Edits to an antibody Fv directed at a Phycisphaerae protein

The target was a pyridoxamine 5'-phosphate oxidase N-terminal domain-containing protein from unclassified Phycisphaerae.

Target sequence: MSRHFGGSAELESRTELTKRLKTFFDRQRLAVLSTQKRNRPYASLVAFAVTDDFKSFVFATPRTTRKYANIMASSRAALLIDNRSNRASDFRKAMAVTAVGTVRELRKSPRNRLIRLYTDKHSHLKDFVKSPTCAVMCLEAETLHIVDRFQHVIELHLDR

Starting VH and VL, each numbered sequentially: VH: QVQLVQSGAEVKKPGSSVKVSCKASGGLFIVYVMSWVRQAPGQGLEWMGGIFPIRDKTNYAQKFQGRVTITADESTSTAYMELSSLRSEDTAVYYCARYNTTDYGFEFWGQGTLVTVSS VL: DIVMTQSPDSLAVSLGERATINCKSSQSLLWDDDDEYPVAWYQQKPGQPPKLLIYWTSNRASGVPDRFSGSGSGTDFTLTISSLQAEDVAVYYCQQFLNNQFTFGQGTKVEIK

Modelled complex:
Amino acid sequence: MSRHFGGSAELESRTELTKRLKTFFDRQRLAVLSTQKRNRPYASLVAFAVTDDFKSFVFATPRTTRKYANIMASSRAALLIDNRSNRASDFRKAMAVTAVGTVRELRKSPRNRLIRLYTDKHSHLKDFVKSPTCAVMCLEAETLHIVDRFQHVIELHLDR
Amino acid sequence: QVQLVQSGAEVKKPGSSVKVSCKASGGLFIVYVMSWVRQAPGQGLEWMGGIFPIRDKTNYAQKFQGRVTITADESTSTAYMELSSLRSEDTAVYYCARYNTTDYGFEFWGQGTLVTVSS
Amino acid sequence: DIVMTQSPDSLAVSLGERATINCKSSQSLLWDDDDEYPVAWYQQKPGQPPKLLIYWTSNRASGVPDRFSGSGSGTDFTLTISSLQAEDVAVYYCQQFLNNQFTFGQGTKVEIK
């Protein structure tokens, strides 16, 4: 695990960063999913849930969407989560996290632990998840890129 | 890589307490459950309890409830297990082991700490 | 408390042959659903900590050879070593983890015949 910023007086400990990320992920419900096909990028909104270790980001999409088609062609993707309110104060206060990794499709069962994680967070989406036209996907994150002030950047590597 | 390093062997008298440490390196500390598992000489494995720092939760096996206290120091990435009112039956190797709350498998183990209780 | 009972207590198997270890729980291990059961298997060699082999009944842990497989449902679970190798001589433990409580079986010693 590595951190890219120095200075002990100004450095957030790994534990403090972890707690801040947990609070952030618990409070945010939507993410921007970034996909591509033949080097043509596409961005779209998804509801997400994340495991406690920040390694697995679960989202759902109809199988007929461009995001799904892009993932089937190339499994590398990113999820951007932020807490912006579209106000000028966002440049001082807002935080954004990009999770970068590889997407896989989950076997759809209400007993799947990752699917349960998703529907527990988004109980209003239970019927959507049950639909045979819906794919439930998991981005297995390798790296989190955290921006929490203008140009203040942290990379967190999630290697075992 | 993830490594769990435990404190050294201890010899204790009946009625006393022991506190074993487990320092984690590599990976994030507070997002995993640190558990304690013991093994008496020539015997099987026995789960004692665990701590999940990010959720502020501690869970104990019923057999050890009231005698075991499991804590964590997040600043040093170290978990502790304290067992009180020691008896000769508590002579065992004590392991720390880490799991995540999706898989629940104890994937990483400390080297073990031998605690000997004798008069 | 859920008791996990392994059989046999010890097992001698010729190199390259199949070894089968059974584990029975004192009650059903259904956790909300019956998709996967909360059972893990560990290998322990003398002087070493246990090593995770299988979690959630049938999922191999990272780095575990394909000859190890797990199966089962309800109260009955099995670890299979399809072709025993010399390095597989060890004690094997099943473990249940229903509702964040953990109990191990008593262990099965596997030896080369």

All structures and outcomes below came from computational prediction, and none was measured in an assay.

(1) When VH Y32V and VL D32S were introduced into the starting design, predicted binding was greatly weakened. VH Tyr32 had packed against target Asp53, and VL Asp32 had formed a salt bridge with target Arg116. Valine is shorter and serine uncharged, so both contacts may have suffered, but the variant could not be docked with confidence.

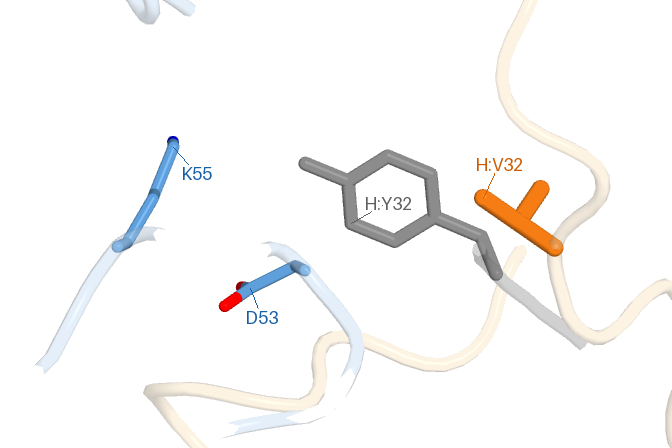
VH Y32V near target Asp53 and Lys55, overlaid on the earlier pose, with the old side chain gray, the new orange and target residues blue. Here and below, any dashes link polar atoms that lie close in one sampled model; the text goes by what most predictions agree on, which may be fewer bonds.

(2) Against the target, VH G27T made for a better predicted binder. In CDR-H1, Gly27 had offered only a backbone hydrogen bond to target Arg14. Threonine kept it, added another to target Asp159, and used its hydroxyl to bond with Asp159 and the backbone of target His157. These bonds probably outweighed the loss of VH Leu28 packing on Arg14. This variant became the working design.

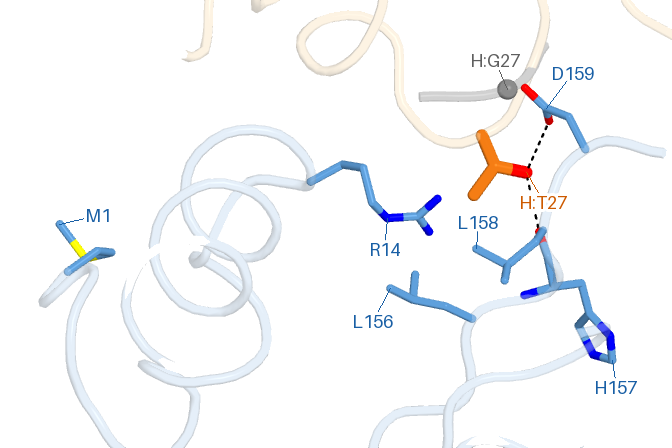
VH G27T with target Arg14, His157 and Asp159.

(3) With VH N100I and VL S58D, predicted affinity was lower than that of the working design. VH Ile100 packed against target Asp53, which asparagine had only grazed, and VL Asp58 gained a salt bridge to target Arg111. VL Asp35 and Glu36 also gained salt bridges, but VH Phe52 and Arg55 lost their contacts with target Asp52, possibly at greater cost. Neither edit was kept.

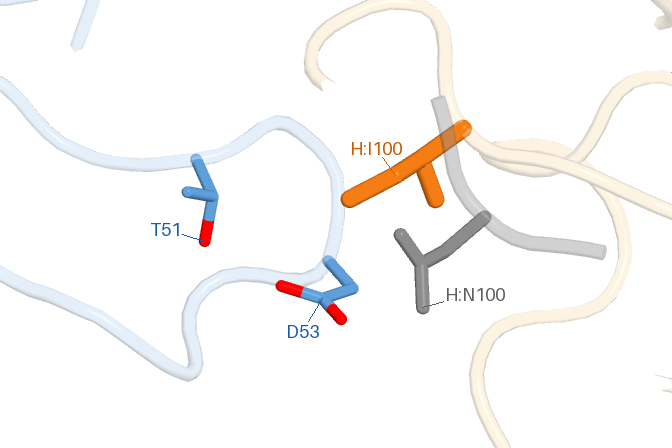
VH N100I with target Thr51 and Asp53.

(4) Introducing VH L28M and VH I54E sharply weakened predicted binding. Leu28 had lightly touched several target residues, including Phe54, Leu156 and Leu158, while Ile54 had packed on target Lys22. Glutamate might have been expected to suit a lysine, but no reliable complex emerged to show what either edit did.

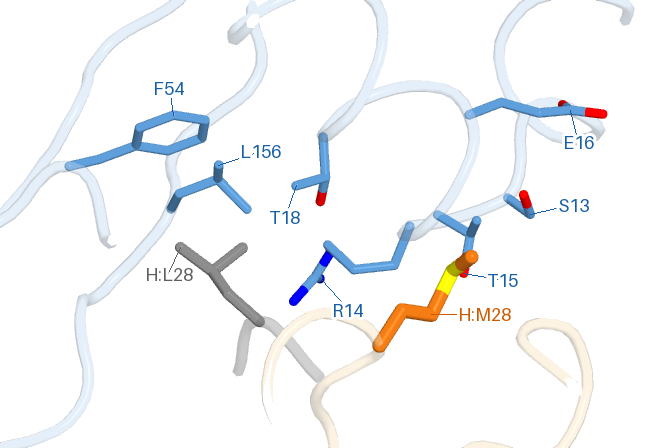
VH L28M overlaid on the earlier pose, near target Arg14, Phe54 and Leu156.

(5) VH Y32R with VL W56E made for a much worse predicted binder. VH Tyr32 had rested against target Asp53, and VL Trp56 against target Arg113. Both edits offered a complementary charge, yet the binder's placement became uncertain. Aromatic packing may have mattered more than charge at one or both sites.

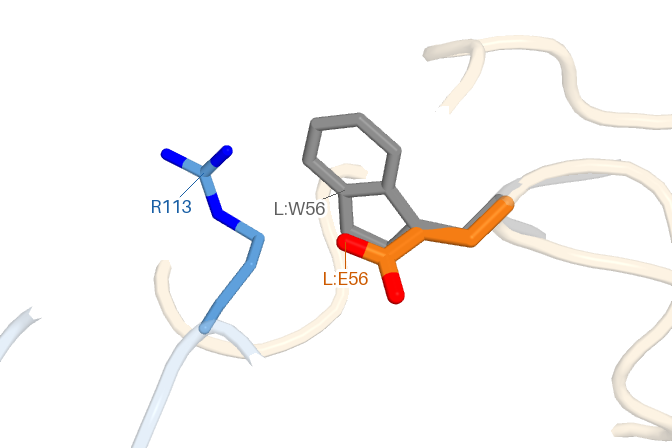
VL W56E overlaid on the earlier pose, near target Arg113.

(6) The variant with VH G26F and VH T27S had lower computed affinity. Phe26, like glycine, only brushed target Asp159. Ser27 kept the backbone hydrogen bond to Asp159 but lost threonine's other bonds. Threonine's methyl group may have helped orient the hydroxyl, although the bulky new neighbor could also have disturbed the loop.

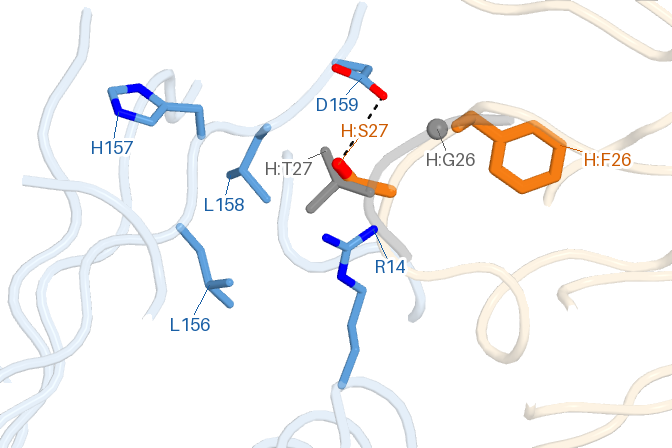
VH T27S and G26F with target Arg14, His157 and Asp159.

(7) When VL N59F was introduced, predicted binding was essentially unchanged. Neither asparagine nor phenylalanine at this CDR-L2 position made lasting contact with the target, and the edit was not retained.

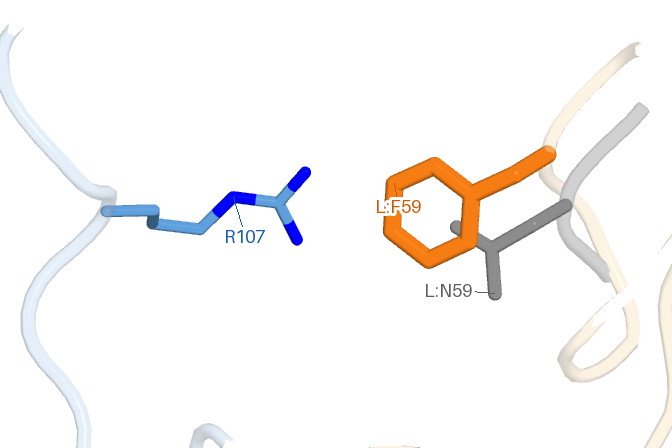
VL N59F with target Arg107.

(8) VH N100T made for a far worse modelled binder. Both side chains at this CDR-H3 position only grazed target Asp53, and VH Thr27 lost its bond to the target His157 backbone. These contacts hardly explained so large a drop. Asparagine may have supported a loop shape that β-branched residues, including the earlier isoleucine, did not.

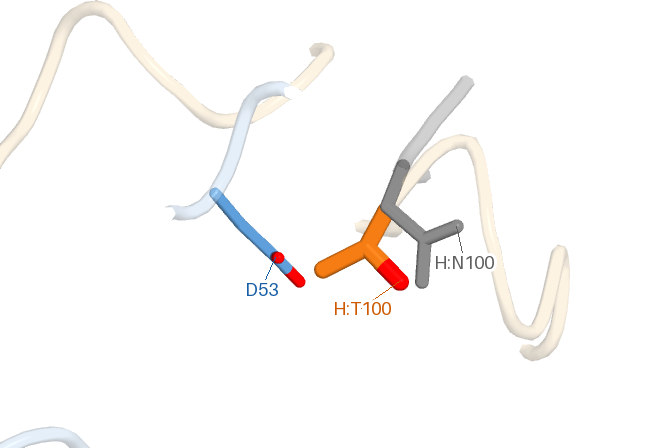
VH N100T with target Asp53.

(9) With VL E36A and VL N59F together, predicted affinity was higher. Glu36 had packed on target Arg111, whereas Ala36 only skimmed target Arg113. Phe59 now packed on Arg111, and VL Asp32 gained packing on target Arg116, although VH Glu74 lost a hydrogen bond to target Thr15. Since N59F alone had been neutral, trimming Glu36 may have freed Arg111 to meet the ring, but E36A was not tried alone. Both edits entered the working design.

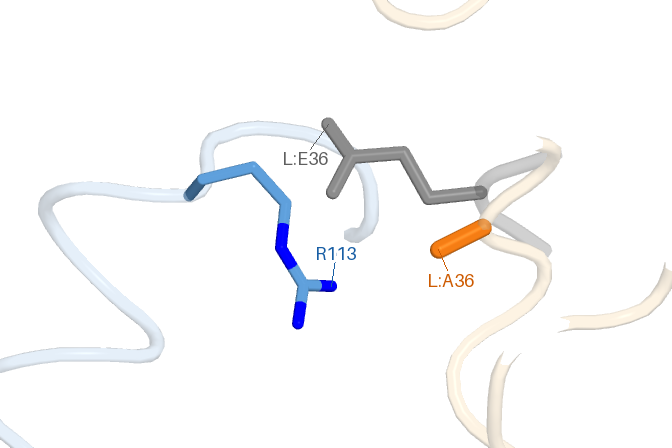
VL E36A with target Arg113, the old binder overlaid on the new pose.

(10) Introducing VH Y32K greatly weakened predicted binding. Tyrosine had packed on target Asp53, and with lysine no dependable binding mode was found. This single edit suggested that a positive charge could not replace the ring, in keeping with the valine and arginine variants, which also lacked it.

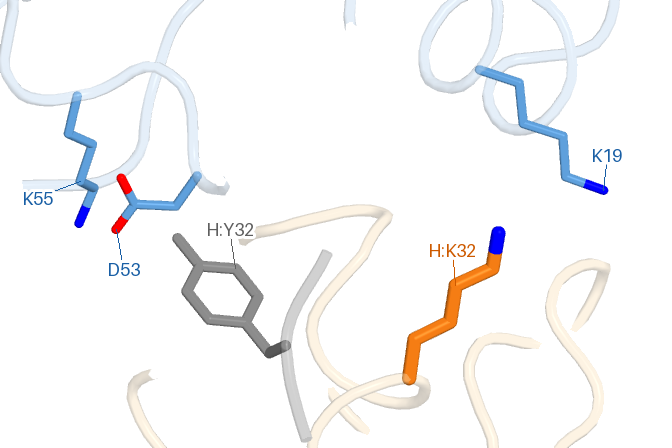
VH Y32K overlaid on the earlier pose, near target Lys19, Asp53 and Lys55.

(11) Against the target, VH T101V made for a much poorer predicted binder. Thr101 in CDR-H3 had hydrogen-bonded to target Asp52. Valine, similar in shape but lacking the hydroxyl, scarcely reached it, and VH Thr27 also lost a bond to target Asp159. The hydroxyl therefore appeared important beside this carboxylate.

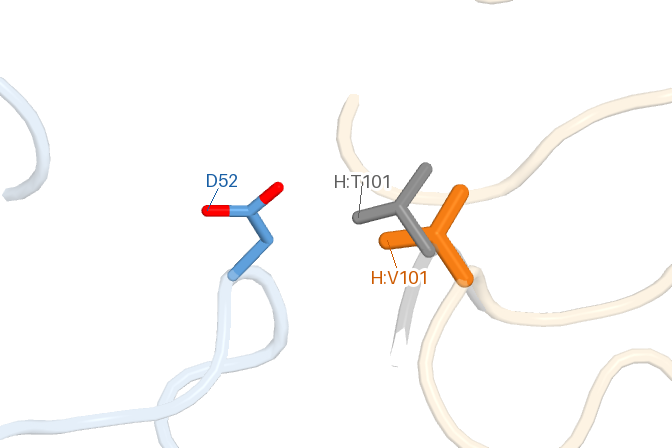
VH T101V with target Asp52.

(12) Computed affinity was far lower with VH I54D and VL D35S. VH Ile54 had packed on target Lys19 and Lys22, while VL Asp35 had held target Arg111 through a salt bridge and a backbone hydrogen bond. The variant's orientation was unresolved, and either edit could have been responsible. As with glutamate, an acid may have substituted poorly for nonpolar packing along the lysines.

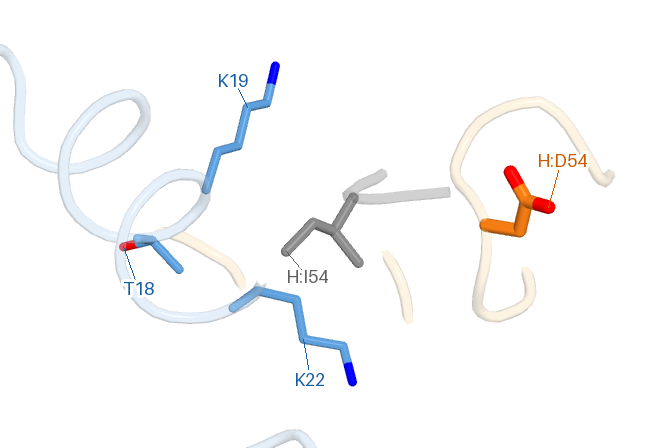
VH I54D overlaid on the earlier pose, near target Thr18, Lys19 and Lys22.

(13) When VL S58D and VL Q101K were introduced, predicted binding improved. Ser58 had barely met target Arg111, whereas Asp58 formed a salt bridge with target Arg107. Position 101 made no stable target contact before or after. VH Tyr32 gained a hydrogen bond to target Asp53, and VH Glu74 exchanged its salt bridge with target Lys19 for a hydrogen bond to target Thr15. The Arg107 bridge plausibly helped, but S58D was never isolated and had fared worse alongside VH N100I, when it engaged Arg111. Both edits were carried forward.

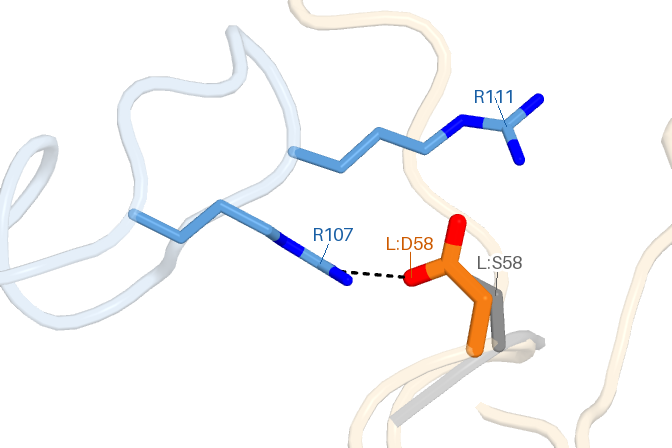
VL S58D with target Arg107 and Arg111.

(14) VL D34Q with VL T57V left the predicted strength of the binder about the same. Gln34 preserved packing on target Pro110 and Arg116, replacing the salt bridge to Arg116 with a hydrogen bond, so this charge seemed dispensable. Val57, like threonine, made only marginal contact with target Arg111. Neither edit was adopted.

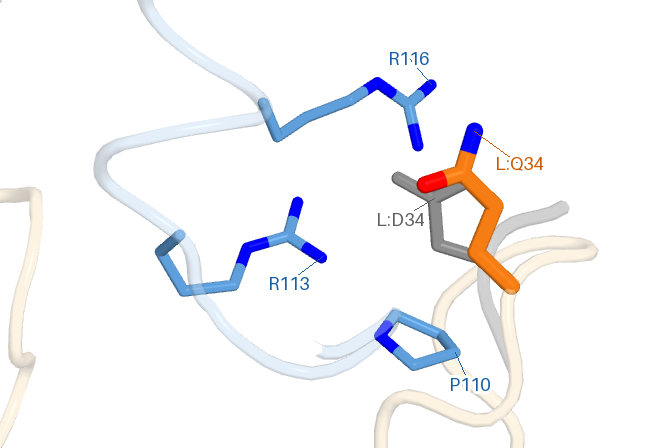
VL D34Q with target Pro110, Arg113 and Arg116.

The best design was variant 13, carrying VH G27T and VL E36A, S58D, N59F and Q101K. Its interface was modelled confidently, and it was predicted to bind far better than the starting design.

Final sequences: VH: QVQLVQSGAEVKKPGSSVKVSCKASGTLFIVYVMSWVRQAPGQGLEWMGGIFPIRDKTNYAQKFQGRVTITADESTSTAYMELSSLRSEDTAVYYCARYNTTDYGFEFWGQGTLVTVSS VL: DIVMTQSPDSLAVSLGERATINCKSSQSLLWDDDDAYPVAWYQQKPGQPPKLLIYWTDFRASGVPDRFSGSGSGTDFTLTISSLQAEDVAVYYCQQFLNNKFTFGQGTKVEIK

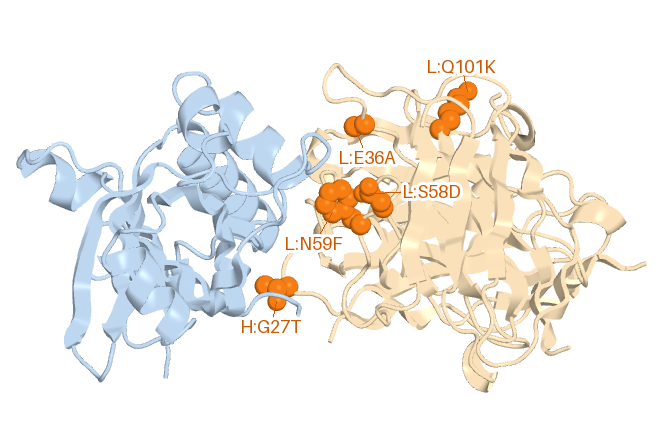
The final complex, with the target pale blue, the binder pale orange and side chains differing from the start as orange spheres.

In VH, the predictions favored threonine hydroxyls at position 27, facing target His157 and Asp159, and at 101, facing target Asp52. They also favored Tyr32 against target Asp53, and Asn100 despite its sparse contacts. Nonpolar VH Leu28, Ile30 and Ile54 supplied packing on target Phe54, Leu158 and the helix bearing Lys19.

In VL, the favored design met the target's arginines with acids and aromatic rings. Asp32, Asp33 and Asp34 paired with Arg116, Asp35 with Arg111 and Asp58 with Arg107. Trp56 packed on Arg113, and Phe59, accompanied by a small residue at VL 36, packed on Arg107 and Arg111.

The predictions disfavored losing the VH Thr101 hydroxyl or replacing VH Tyr32 or Asn100. Although mostly tried in paired edits, exchanging a packing side chain for a seemingly complementary charge fared badly in every variant at VH 32, VH 54 and VL 56.